# A nanobody against a predicted DNA-binding protein from Desulfobacula

The nanobody covers a mostly helical surface of its target, a predicted DNA-binding protein from Desulfobacula. Leucines and prolines make up much of this surface, with glutamines, a glutamate and short stretches of loop alongside. The sequence used may be one domain of the protein.

Target sequence: MDTATFIKVSRKALGLTQDQLSPLINKKRYNISFYESGKTTPPGDVVLKIIQLRFPELCLSDTHSKSEDNPKTGKKQTESPKMLVA

Starting nanobody (VHH): QVQLVQSGGGLVQAGGSLRLSCAASVRFASLLNMGWYRQAPGKQRELVADISINGDTNYADSGKGRFTISRDNAKNTVYLQMNRLKPEDTAVYYCHAEYVYRRRSEAWGQGTQVTVSS

This is the structural model for those sequences.
């Protein structure tokens, strides 16, 4: 499975439009359209964020239950990416 | 997942103001839209206002110009400022959130009574 197919299949499995996915991965809708068509290759962090959305138990950032942080604002203060499987 | 805890509400005189708050307790989930619905006795639950993660707002006509929705993404909290309240605003107000946990889902708050006396 290539990354274009993975992103499109994942977005549809999540039940999201491209506009709804956009803020979750910090990419514009047109970037997502290009990733899904294969016109551009997504950065690795985009793929990892999508894996986290689909398989949240695989990511220490959500099991790093020390704080009240949340997925959209917790980025700078989390030290938990060491368990993310990419 | 997501638990929504509401605060605010109560009894107020017509023309008065109330501010509703709703804090999301997020576990393994990513928030999308948050907002407020209301249900008066014998009526269907109706949208009052919602706000996207990017801050884009949408208001129902019934509260347009009187109600203001805002969101603090750092606290996962949504607020509804209700001004110039009317007796017809009397209802149970419910916080609502769309979120992603494996797939798109939704959560509802416990509801809070708003009563506007004439």

Residues are numbered sequentially along each chain, without an antibody numbering scheme. Every structure here is modelled, and every effect is a computed assessment of the interface rather than a measurement.

At the start, binder L32 in CDR1 rests on target L24, and binder I53 in CDR2 on target P23. CDR3 supplies the other main contacts, with binder residues 100 to 104 reaching from target P56 and E57, across L53, to L14, L16 and Q20. Each design is compared with the baseline, the best design up to that point.

## The target's leucine patch

The first design makes S30->V in CDR1, where the serine only grazes target L24 and L53. Computed binding goes down, and the model cannot place the binder with confidence. Valine might seem a natural partner for leucines, but its branch close to the backbone may suit this loop poorly. The starting sequence remains the baseline.

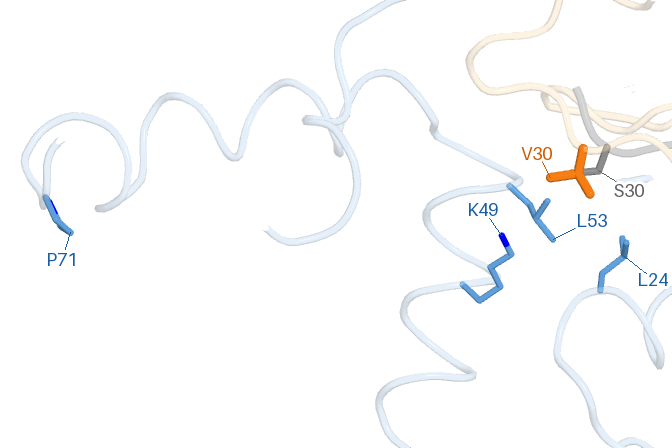
S30->V near target L24 and L53, with the old side chain in gray, the new one in orange and target residues in blue. The close-ups each come from a single predicted structure, whose polar contacts are dashed; the description keeps to bonds found in a majority of the models.

R104->K changes a CDR3 arginine that pairs backbone to backbone with target L14, lies against L16, and hydrogen bonds to Q20 and the G15 backbone. Predicted binding is stronger, and K104 enters the baseline. Lysine keeps the L14 backbone bond and the L16 packing but loses the bonds to G15 and Q20. The contacts do not explain the gain, though they suggest that arginine's extra bonds are dispensable.

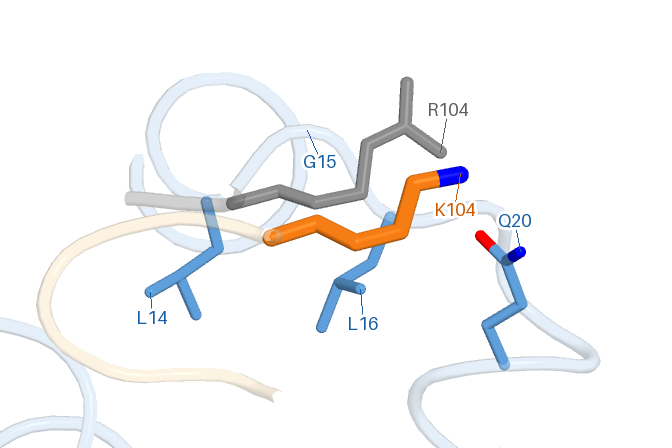
R104->K beside target L14, G15, L16 and Q20.

The next design combines V100->T, Y101->L and K104->E in CDR3. Binder V100 sits against target L16, L24 and L53, Y101 against P56, and K104 against L14 and L16. Predicted binding is greatly reduced, with no reliable pose, and the design is dropped. It puts a hydroxyl among leucines, removes an aromatic ring and reverses a charge, any of which could be responsible.

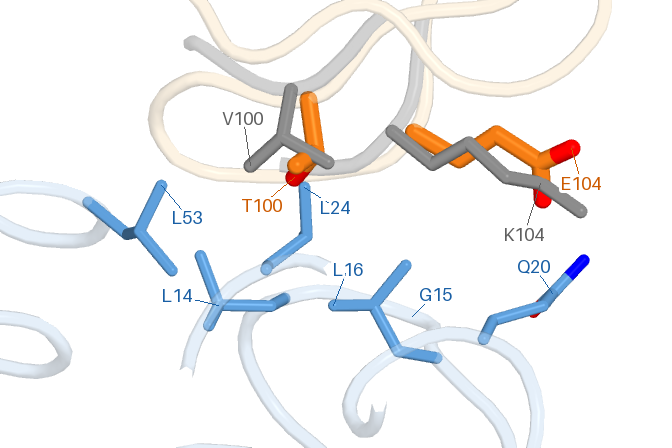
K104->E and V100->T, laid onto the earlier pose, with target L14, L16, Q20, L24 and L53.

## CDR3 against target L53 and P56

Binder R102 makes a backbone-to-backbone hydrogen bond with target L53, packs against P56 and forms a salt bridge with E57. R102->G removes its side chain entirely. This is predicted to strengthen binding, and G102 joins K104 in the baseline. Only the backbone bond to L53 remains. Glycine can adopt backbone angles that other residues find costly, so it may let the loop settle more comfortably, while an exposed salt bridge is often worth little.

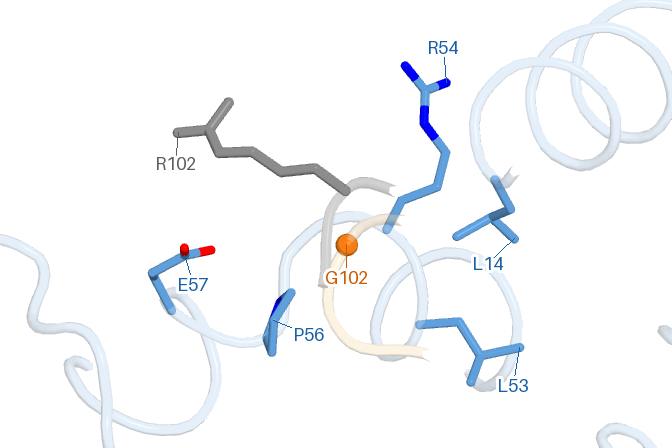
R102->G with target L53, R54, P56 and E57.

Y101->I, G102->E and K104->L together alter the binder's contact with target P56 and both residues that pair with the target backbone, at L53 and L14. Computed binding goes down sharply, and no dependable pose emerges. The loop loses its ring, its glycine and a positive charge while gaining an acid near target E57. These effects cannot be separated, and none of the substitutions is kept.

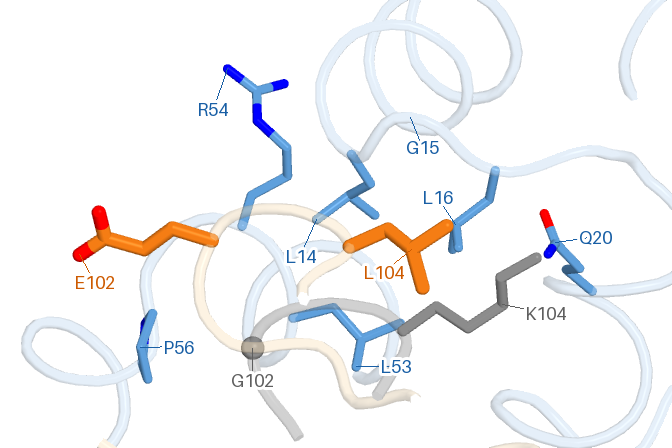
K104->L and G102->E with target L14, L16, L53 and P56.

G102->L puts a hydrophobic side chain on the residue whose backbone bonds to target L53. Predicted binding is much weaker, so glycine stays. The pose shifts, the backbone bond disappears, and the leucine merely brushes target A13, L14, R54 and P56. Binder V100 loses target L53, F28 moves from C59 and L60 to P56 and E57, and Y101 gains a hydrogen bond to E57. The leucine probably cannot fit without displacing the loop.

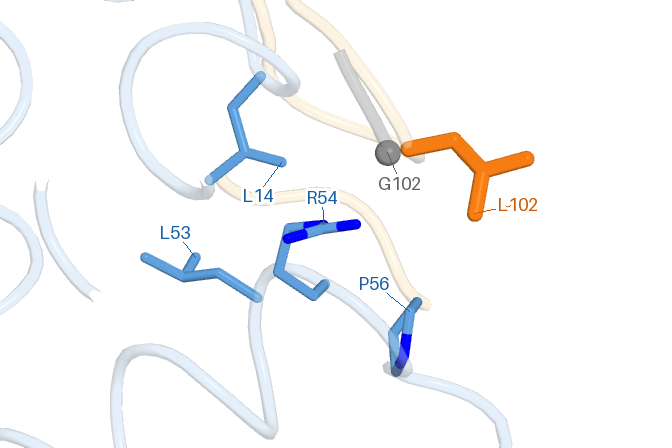
G102->L among target L14, L53, R54 and P56.

## The C59–L60 flank and the middle of the site

Another design combines F28->R in CDR1 with G102->Y and R103->V in CDR3. Binder F28 lies on target C59 and L60, G102 bonds to the L53 backbone, and R103 lightly touches A13 and L14. The combination is predicted to weaken binding and is set aside. In a shifted pose, R28 forms a salt bridge with target E57, Y101 hydrogen bonds to the same residue, Y102 rests on P56, and V103 stays peripheral. The backbone bond and the V100 contact with target L53 are both lost, as with leucine at 102, and the new contacts apparently do not compensate.

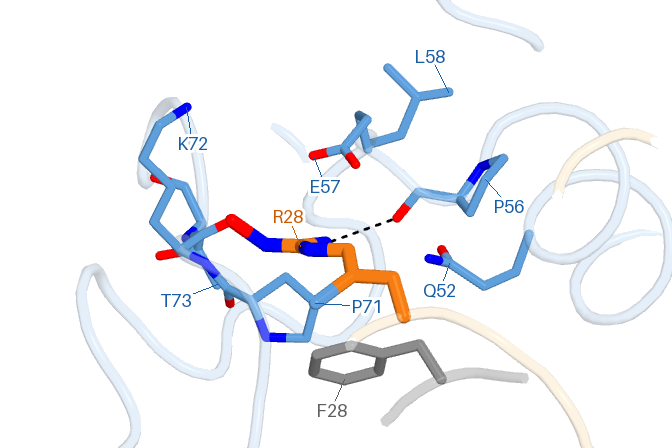
F28->R with target Q52, P56, E57 and L58.

F28->L alone replaces the ring that lies on target C59 and L60 with a smaller hydrophobic group. Predicted binding is reduced, and the baseline keeps F28. The leucine finds no lasting contact, although binder V100 picks up target L14 and K104 bonds to the G15 backbone. Leucine may simply lack the reach to meet the target from here.

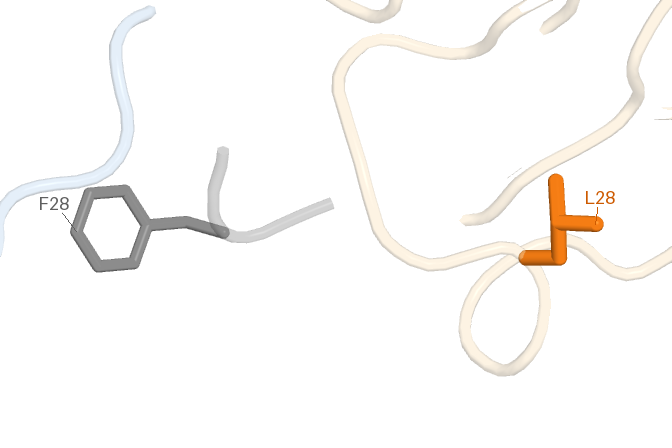
F28->L, with the old binder laid onto the new pose and no target residue near enough to draw.

G102->S adds a small polar side chain at the backbone pairing with target L53. Computed binding goes down, and the substitution is not kept. Serine preserves that pairing and adds a hydrogen bond to the target R54 backbone. The contacts alone would not suggest a loss, which fits the idea that glycine's backbone freedom is what matters.

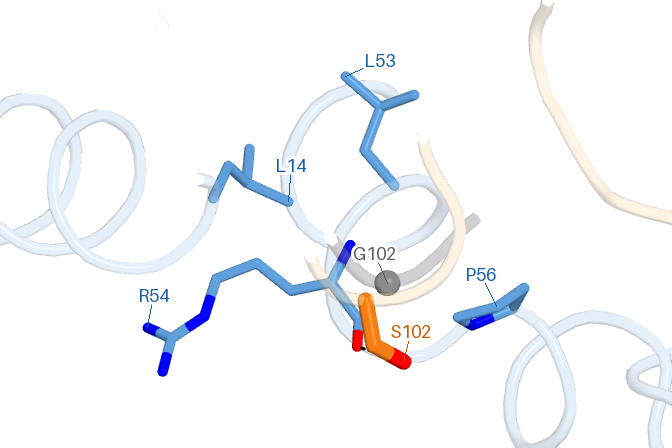
G102->S with target L14, L53, R54 and P56.

V100->E places an acid where the valine nestles among target L16, L24 and L53. It is predicted to be severely damaging, leaving the binder without a credible pose, and valine is retained. A carboxylate among leucines would give up water with no polar partner in return, the likely reason for the loss.

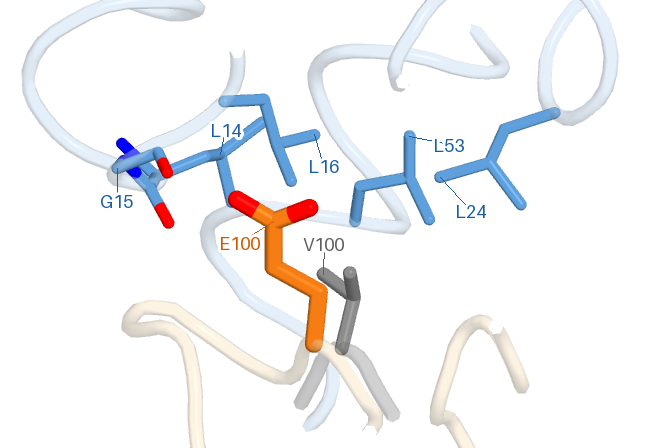
V100->E, laid onto the earlier pose, with target L14, L16, L24 and L53.

G102->K brings a long, positive side chain back to the position bonded to the target L53 backbone. Predicted binding is weaker, and G102 remains. Lysine reproduces the original arginine's contacts, including the backbone bond, the P56 packing and the E57 salt bridge, while binder F28 loses target C59. As with arginine, the salt bridge seems not to repay the cost of giving up glycine.

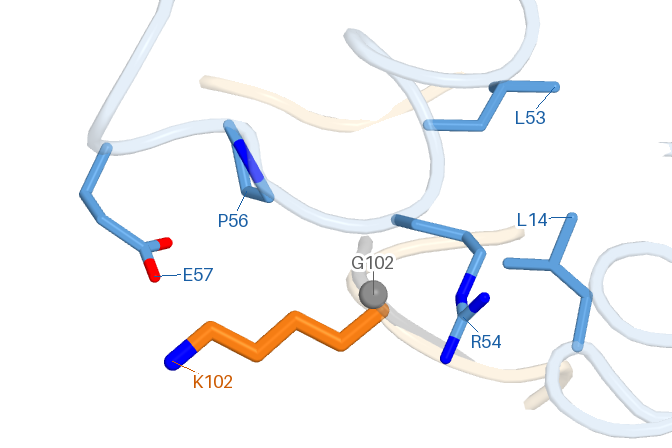
G102->K with target L53, R54, P56 and E57.

## The margins of the interface

R27->A, Y101->I and R103->N change a CDR1 arginine with no persistent contact, the tyrosine on target P56, and an arginine that skims A13 and L14. Computed binding goes down steeply, the pose becomes uncertain, and the design is discarded. Y101 is the natural suspect, since it has the firmest contact and aromatic rings stack well on proline, but its role is not isolated.

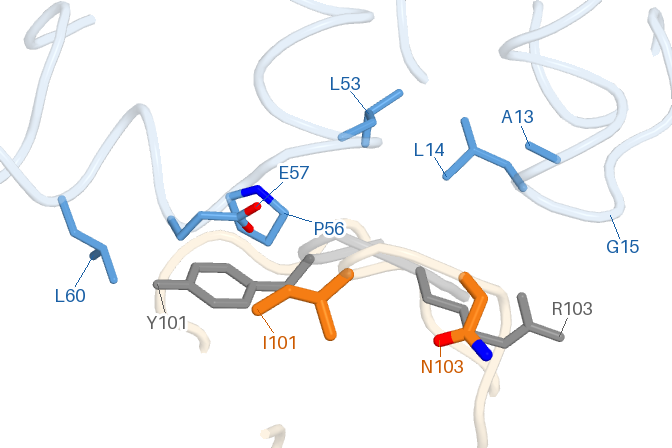
Y101->I and R103->N with target A13, L14, P56 and E57.

The next design makes I53->S in CDR2 with R103->G and K104->R in CDR3. Binder I53 covers target P23, R103 skims A13 and L14, and K104 holds the L14 backbone and lies on L16. Together they are predicted to weaken binding greatly, and the baseline stands. S53 still meets target P23, and G103 grazes L14. R104 packs along L14 to L16 and regains its bonds to G15 and Q20, but the backbone pairing with L14 is gone. Binder S30, L32 and V100 gain packing on target L24, L16 and L14, respectively. The lost pairing or the smaller cover over P23 may outweigh these additions, and arginine was already the less favored residue at 104.

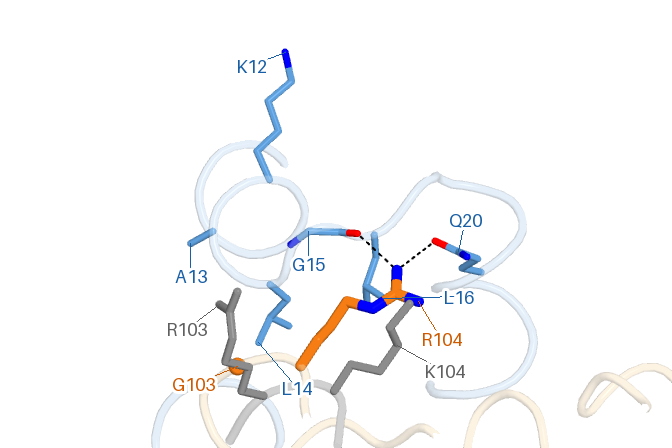
K104->R and R103->G with target A13, L14, G15, L16 and Q20.

R27->N replaces the CDR1 arginine that has no regular partner on the target. Predicted binding is essentially unchanged, and the baseline keeps R27. Asparagine also makes no stable contact, which suggests that this position contributes little.

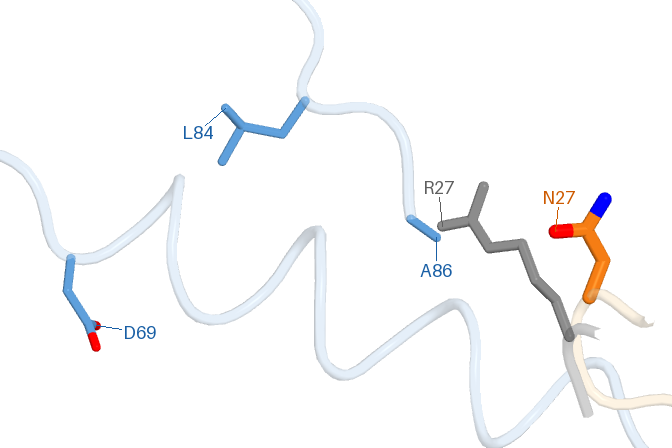
R27->N with target D69, L84 and A86.

## CDR1 over target L24 and L53

F28->M, S30->R and L31->A remodel CDR1. Binder F28 lies on target C59 and L60, S30 grazes L24 and L53, and L31 just reaches L24. Predicted binding is improved, and all three enter the baseline. The pose shifts: M28 packs on target Q52 and P56, while R30 lies against L24 and L53 and hydrogen bonds to the L24 backbone. A31 has no steady contact, and binder Y101 gains packing on target E57. Arginine's long stem can cover leucines while its tip reaches a carbonyl, which valine could not do. That is a plausible benefit, but the gain belongs to the three substitutions together.

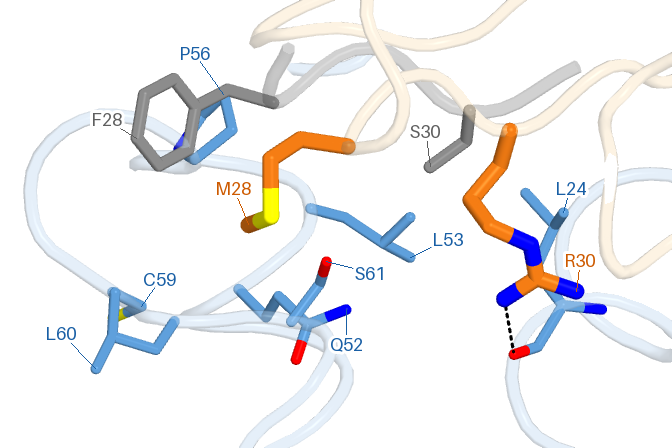
F28->M and S30->R, with the old binder laid onto the new pose, near target L24, Q52, L53, P56, C59 and L60.

R30->F, L32->Q and V100->I all act on the leucine patch. Binder R30 bonds to target L24 and covers L24 and L53, L32 rests on L24, and V100 sits on L16 and L53. Predicted binding is far weaker, with no trustworthy pose, and the design is not carried forward. Phenylalanine cannot make the arginine's hydrogen bond, glutamine brings polarity to a hydrophobic contact, and isoleucine may crowd the valine's space. Any of these could contribute.

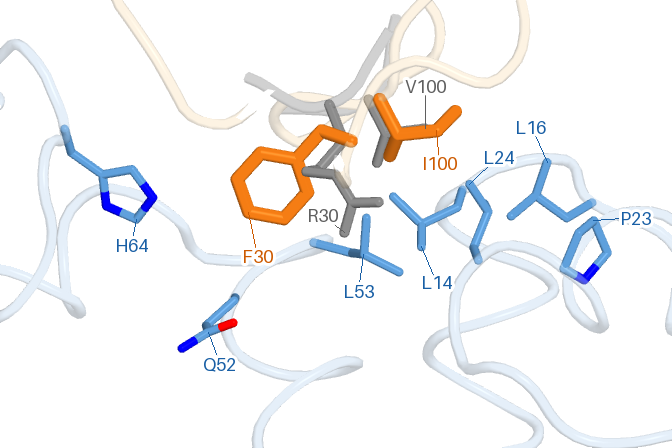
R30->F and V100->I with target L14, L16, L24 and L53.

R30->W comes with E98->N and Y101->I in CDR3. Binder R30 holds target L24 and L53, E98 lightly touches Q20, and Y101 packs on P56 and E57 and hydrogen bonds to E57. The set is predicted to be highly damaging and gives no confident placement, so the baseline is unchanged. It repeats two features of earlier losses, a ring at 30 and the removal of Y101, without showing which matters more.

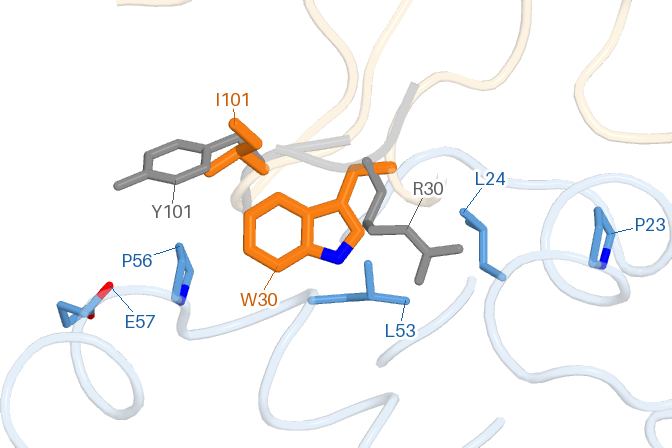
R30->W and Y101->I with target P23, L24, L53, P56 and E57.

## The resulting interface

The best design overall carries F28->M, S30->R, L31->A, R102->G and R104->K.

Final nanobody: QVQLVQSGGGLVQAGGSLRLSCAASVRMARALNMGWYRQAPGKQRELVADISINGDTNYADSGKGRFTISRDNAKNTVYLQMNRLKPEDTAVYYCHAEYVYGRKSEAWGQGTQVTVSS

Its predicted binding is much stronger than that of the starting nanobody, and the modelled interface is moderately confident. In this model, binder R27 also touches target D62, R103 packs on L14, and K104 hydrogen bonds to Q20.

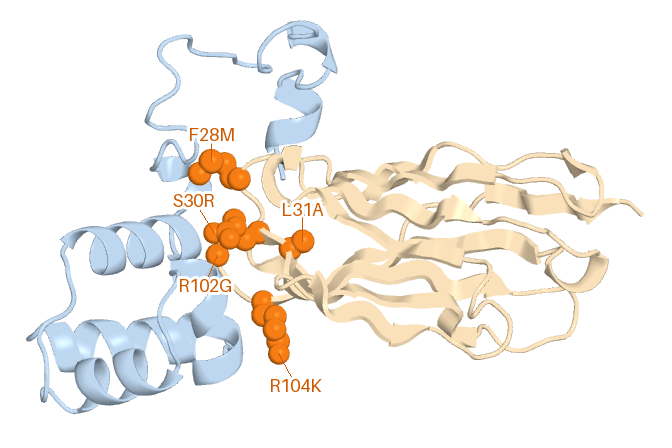
The whole final complex, with the target in pale blue, the binder in pale orange and side chains that differ from the start as orange spheres.

## What the target wants

The predictions favor a CDR3 that pairs its backbone with target L53 and L14, through binder positions 102 and 104. Glycine is preferred at 102, where arginine, lysine, serine and especially leucine all give weaker predicted binding. Lysine is preferred to arginine at 104.

The hydrophobic surface of target L16, P23, L24 and L53 is covered by binder V100, L32 and I53. The predictions favor keeping these nonpolar, most clearly at 100, where an acid should be avoided. Tyrosine at 101 suits target P56 and E57: every design that replaces it loses its pose, although each has other substitutions too.

In CDR1, the favored combination is methionine at 28, arginine at 30 and alanine at 31. Leucine at 28 and valine at 30 are disfavored, and aromatic residues at 30 appear only in designs with much weaker computed binding. Position 27 is predicted to tolerate asparagine. Extra salt bridges and side-chain hydrogen bonds are a poor guide on this surface, and the predictions do not favor seeking them at the expense of the glycine, the backbone pairing or the leucine packing.